Side-chain changes in a nanobody designed against YxdL

The target was the ABC transporter ATP-binding protein YxdL, from the PVC group of bacteria: MAEEERPALEVKRLVKTFGGKENPVTVLDGVDLTLARGDFVAVMGPSGSGKSTLLHLIAGLLTCDGGEIRVGGERISEMDDAAVTRFRRRRIGLVFQDFNLIPTLTAEENIALPLLLDRKPPGPAVIEEVLARFALTPRRTYLPDRLSGGERQRVAIARALVTRPDIVLADEPTGNLDSPAGRAFCDLLSAMNQEEACTILMVSHDPVVAAAARRVHLLKDGRFVDAFDTEHDPARVASRYLEAMGETPAAPHR

The starting binder was this nanobody: QVQLVESGGGLVQPGGSLRLSCAASGFTLIDLEANWVRQPPGKGLEWVSGIGMKSGSTTYADSVEGRFTIIRDNDKKMVYLQMTSLKTEDTAVYYCAREGIIIDGDDKRSEIVEGQGTQVTVSS

The site on the target mixed hydrophobic residues, including Leu61, Leu94, Phe96 and Leu116, with charged ones such as Asp81, Arg88, Arg89 and Asp98. Numbering runs sequentially along each chain and follows no antibody scheme. All structures and outcomes here were computed predictions, and real binding may differ. Each trial was made on the best design so far, called the parent.

With Arg109→Lys swapped into CDR3, its third binding loop, the nanobody ended up a weaker predicted binder. Lysine kept the positive charge but gave up arginine's broad hydrogen-bonding group. Neither version could be placed reliably on the target, so no contact explained the loss.

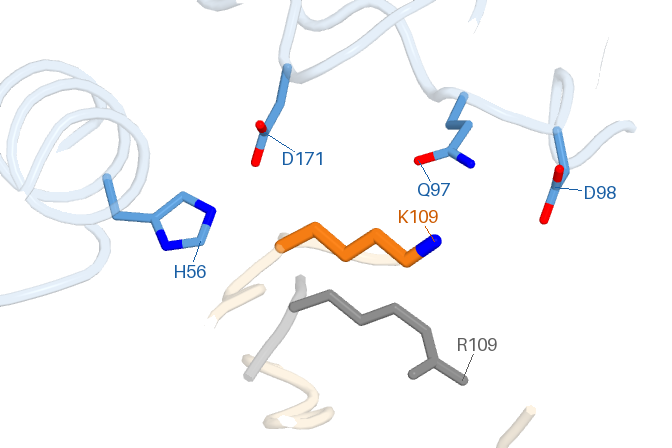
Arg109→Lys, with the old side chain in gray, the new one in orange, and target residues His56, Gln97, Asp98 and Asp171 in blue. Each close-up shows one of several predicted models, with close polar atoms joined by dashes; only those that persist from model to model count as bonds in the text.

For predicted binding, Lys54→Phe in CDR2 was harmful. A flexible, charged side chain became an aromatic ring, but the binder's placement was still uncertain, and so was the cause. The starting design remained the parent.

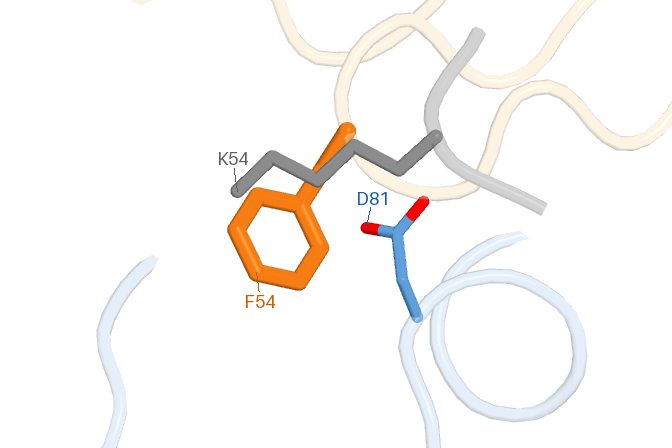
Lys54→Phe, shown with target Asp81.

The Ser110→Tyr variant, modelled with the target, was seemingly a stronger binder. Where the parent had no settled position, this design docked with its new CDR3 tyrosine against target Leu61, Leu94 and Phe96. A large ring can cover hydrophobic surface that serine cannot reach, which probably gave the loop an anchor. This design became the parent.

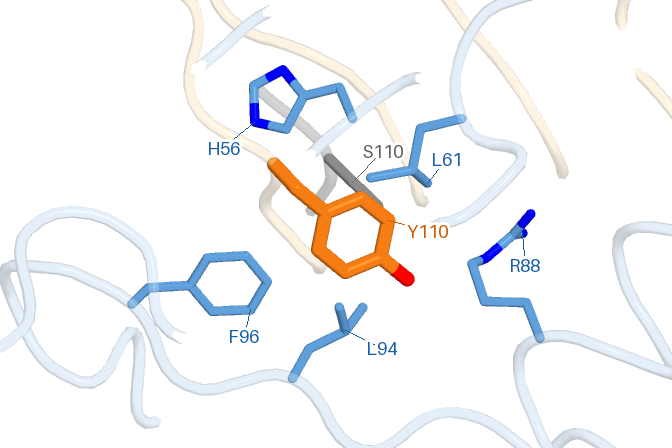
Ser110→Tyr among target His56, Leu61, Arg88, Leu94 and Phe96.

Swapping in Leu32→Phe/Tyr110→Leu left a far weaker predicted binder. In the parent, Leu32 of CDR1 and Tyr110 had both rested on target Leu61, and with the two replaced the complex was no longer well defined. Either change could have been responsible, and neither was kept.

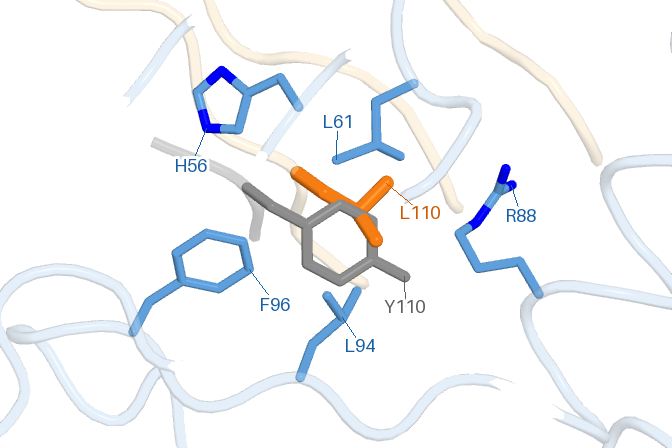
The Tyr110→Leu change of this pair, with target His56, Leu61, Arg88, Leu94 and Phe96.

Leu32→Tyr, on its own, hurt predicted binding. The leucine had lain against target Leu61, whereas the tyrosine variant had no dependable placement. Both designs with a ring at position 32 had thus become hard to dock, suggesting that the smaller, aliphatic leucine fitted better, and it stayed.

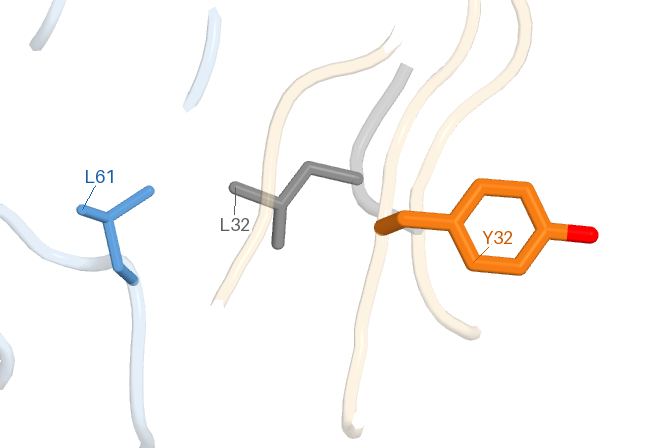
Leu32→Tyr, shown with target Leu61.

In the model, the Gly52→Leu variant appeared to be a far stronger binder. This CDR2 glycine had only grazed target Asp81, while leucine settled against Asp81, Ala82 and Thr85 along a helix, probably filling an empty space. Binder Ser55 also came to rest on Asp81, and binder Glu114 gained a hydrogen bond to target Thr104, although binder Glu33 lost its salt bridge to target Arg119. Leu52 was carried forward alongside Tyr110.

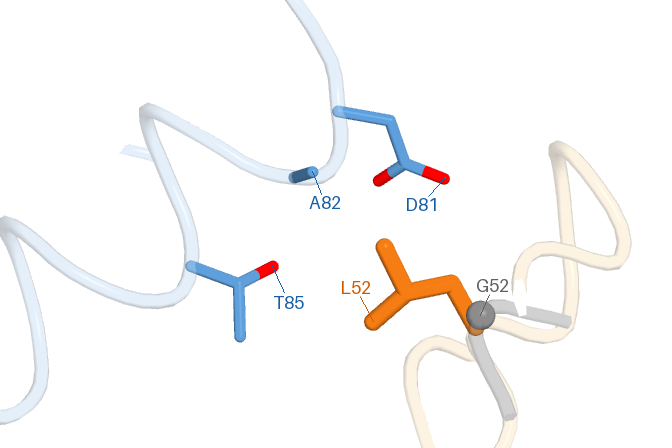
Gly52→Leu beside target Asp81, Ala82 and Thr85.

With Tyr110→Phe/Ile112→Ser in CDR3, the binder came out far weaker in the prediction. Phenylalanine retained the contacts with target Leu61, Leu94 and Phe96 and added a backbone hydrogen bond to His56. Serine kept the backbone hydrogen bond to target Asn100, but lay against Phe96 where isoleucine had met target Ile102. The cost may have come from losing the tyrosine hydroxyl, the hydrophobic bulk of isoleucine, or both. The pair was dropped.

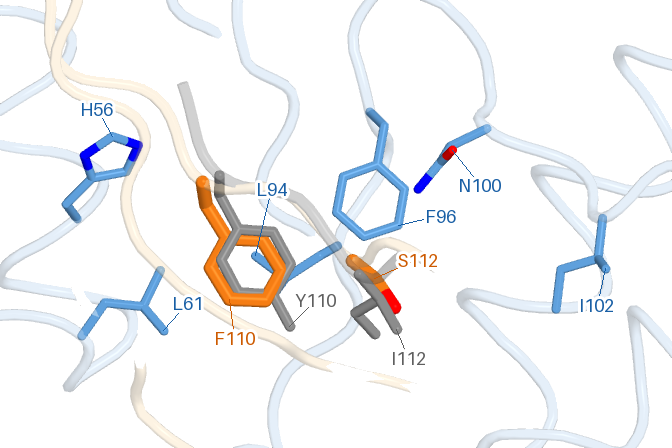
Tyr110→Phe/Ile112→Ser with target His56, Leu61, Leu94, Phe96, Asn100 and Ile102.

For predicted binding, Lys54→His was inconsequential. Lysine had only brushed target Thr63 and Asp81, and histidine made a similarly faint contact with Asp81. Neither seemed to contribute much at this edge of the interface, and the parent kept its lysine.

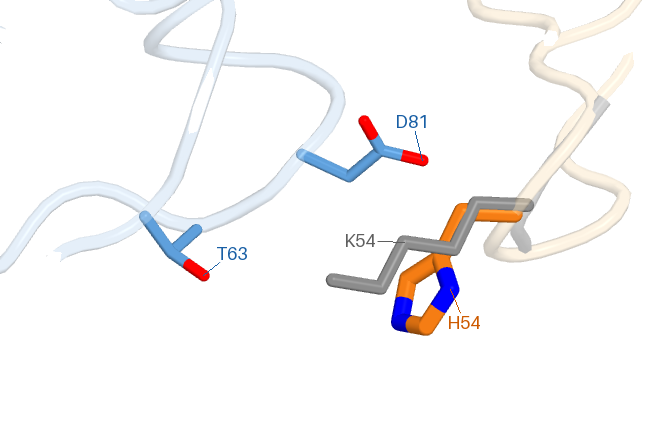
Lys54→His near target Thr63 and Asp81.

The Lys108→Pro/Tyr110→Met variant was modelled as a much weaker binder. Lys108 in CDR3 had skimmed target Phe18 and His56, while proline sat against His56 with a backbone hydrogen bond to it. Methionine touched the same three hydrophobic residues as tyrosine, so the contacts did not account for the drop. A flexible chain in place of a ring, or a loop constrained by proline, might have done it. The parent stood.

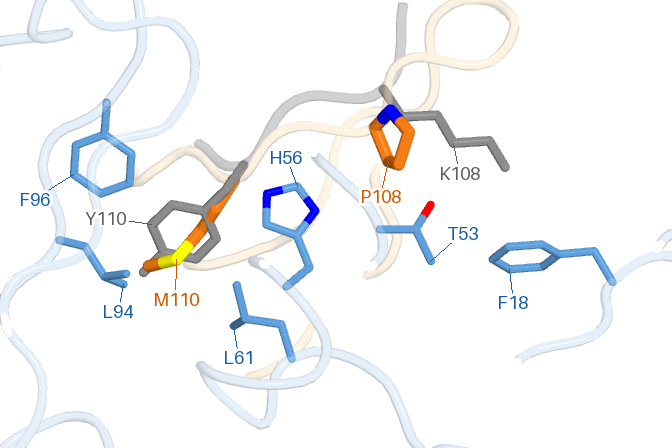
Lys108→Pro/Tyr110→Met with target Phe18, Thr53, His56, Leu61, Leu94 and Phe96.

Putting in Leu52→Trp gave a weaker predicted binder. Tryptophan still met target Asp81 but no longer Ala82 or Thr85. Binder Ser55 lost its hydrogen bonds to Asp81, and binder Trp47 came away from target Leu117. The salt bridge from binder Glu33 to target Arg119 returned, and binder Lys108 settled on target Phe18, apparently without compensating. The bulky ring seemed to have shifted the binder on the helix, and leucine was retained.

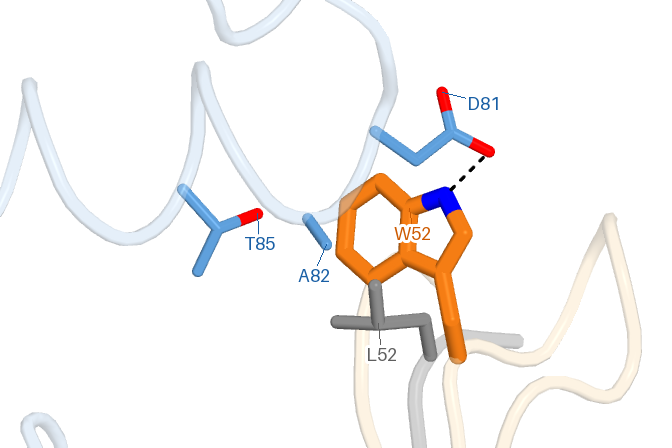
Leu52→Trp beside target Asp81, Ala82 and Thr85.

Tyr110→Asn was very harmful to computed binding. Asparagine reached target Leu61 and Phe96 but lost Leu94. A short, polar amide was probably a poor match for this patch, since it covers less surface and is costly to take out of water. Tyrosine stayed.

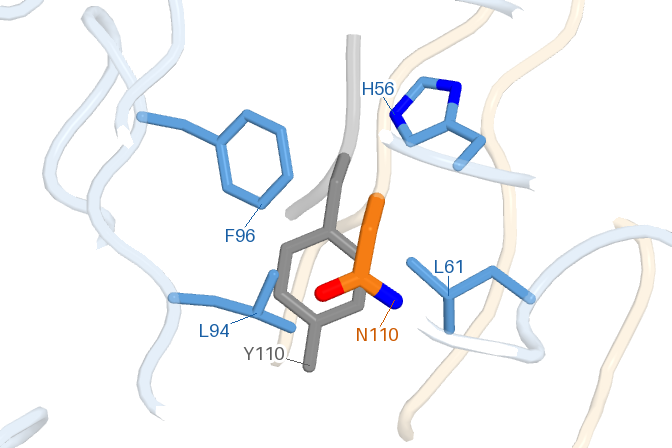
Tyr110→Asn among target His56, Leu61, Leu94 and Phe96.

Modelled in the complex, the CDR3 variant Ile101→Leu/Glu111→Gln looked like a stronger binder. Leucine kept isoleucine's contacts with target Leu61 and Leu62 and added His56. Glutamine lay against target Asn100 as glutamate had, but without holding a negative charge near target Asp98. Binder Glu114, meanwhile, lost its hydrogen bond to target Thr104. Better packing and relief of repulsion were both plausible reasons, and the trial could not separate them. Both changes entered the parent.

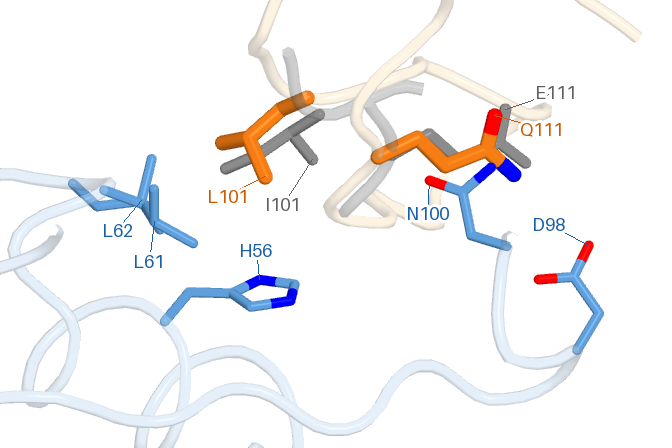
Ile101→Leu/Glu111→Gln with target His56, Leu61, Leu62, Asp98 and Asn100.

With Tyr110→Leu swapped in alone, the binder was predicted to be far weaker. Leucine still touched target Leu61, Leu94 and Phe96, and binder Glu114 regained its hydrogen bond to target Thr104, so the contacts offered no explanation. Being hydrophobic was apparently not enough here, and tyrosine's length, flat ring or hydroxyl may have mattered. The change was not kept.

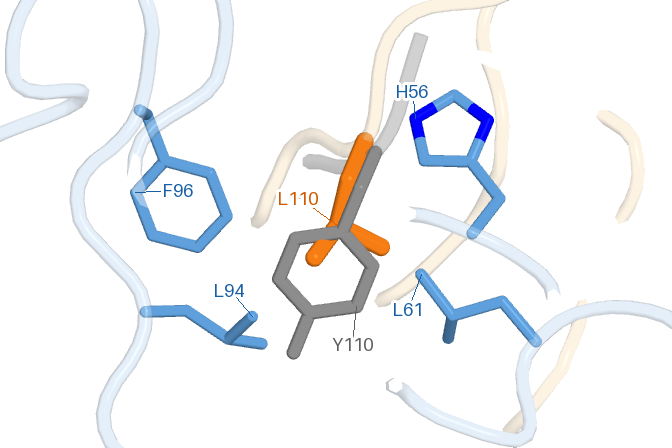
Tyr110→Leu among target His56, Leu61, Leu94 and Phe96.

Ser57→Lys in CDR2 made little difference to expected binding. Serine had no consistent contact with the target, and lysine only just reached target Ala82, while binder Lys54 moved against target Asp81. Position 57 probably remained largely exposed to solvent, and the parent was unchanged.

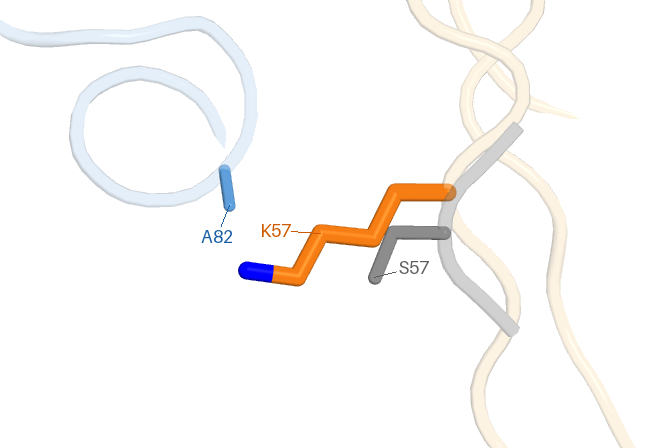
Ser57→Lys near target Ala82.

The Leu52→Arg variant, as modelled, was seemingly a weaker binder. Arginine formed a salt bridge with target Asp81 and both touched and hydrogen-bonded to Thr85. However, it gave up leucine's contact with Ala82 and brought a positive charge close to target Arg88. Binder Ser55 also lost a hydrogen bond to Asp81, and binder Trp47 lost contact with target Leu117. Repulsion and a poorer fit may have outweighed the new polar bonds, and leucine stayed.

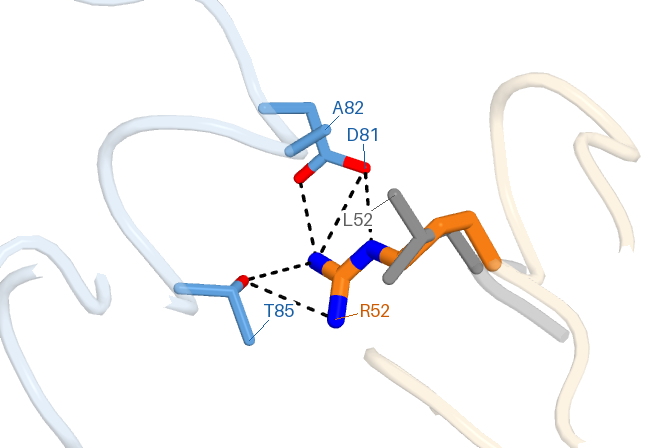
Leu52→Arg beside target Asp81, Ala82 and Thr85.

The best design overall carried Gly52→Leu/Ile101→Leu/Ser110→Tyr/Glu111→Gln. It had a confidently modelled interface and was predicted to bind far better than the starting nanobody. Its sequence was: QVQLVESGGGLVQPGGSLRLSCAASGFTLIDLEANWVRQPPGKGLEWVSGILMKSGSTTYADSVEGRFTIIRDNDKKMVYLQMTSLKTEDTAVYYCAREGLIIDGDDKRYQIVEGQGTQVTVSS

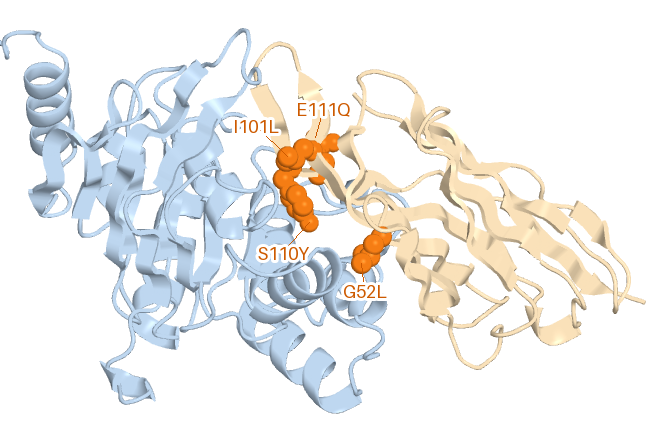
The whole final complex, with the target in pale blue, the binder in pale orange, and side chains that differ from the start as orange spheres.

What the predictions favored on this target was well-fitted packing in two places. One was a tyrosine at binder position 110 on target Leu61, Leu94 and Phe96, with binder Leu32 and Leu101 also gathered around Leu61. The other was a medium-sized hydrophobic side chain, leucine, at position 52 against the helix bearing target Asp81, Ala82 and Thr85, with binder Ser55 hydrogen-bonding alongside. Leu101 and a neutral Gln111 were favored as a pair.

Other contacts completed the interface, although their importance was not tested individually. The binder's framework residues Asn35, Val37, Leu45 and Trp47 covered the patch around target Leu116 and Leu117, and its Gln39 hydrogen-bonded to target Glu109. Binder Glu33 paired with target Arg89, and binder Glu99 with both Arg88 and Arg89. Binder Ile112 made a backbone hydrogen bond to target Asn100.

The predictions argued against serine, asparagine or leucine at binder position 110, and against glycine, tryptophan or arginine at 52. They also disfavored tyrosine at 32 and, for unexplained reasons, phenylalanine at 54 and lysine at 109. Phenylalanine and methionine at 110 appeared only in pairs, both of which fared badly, so tyrosine remained the best-supported choice there.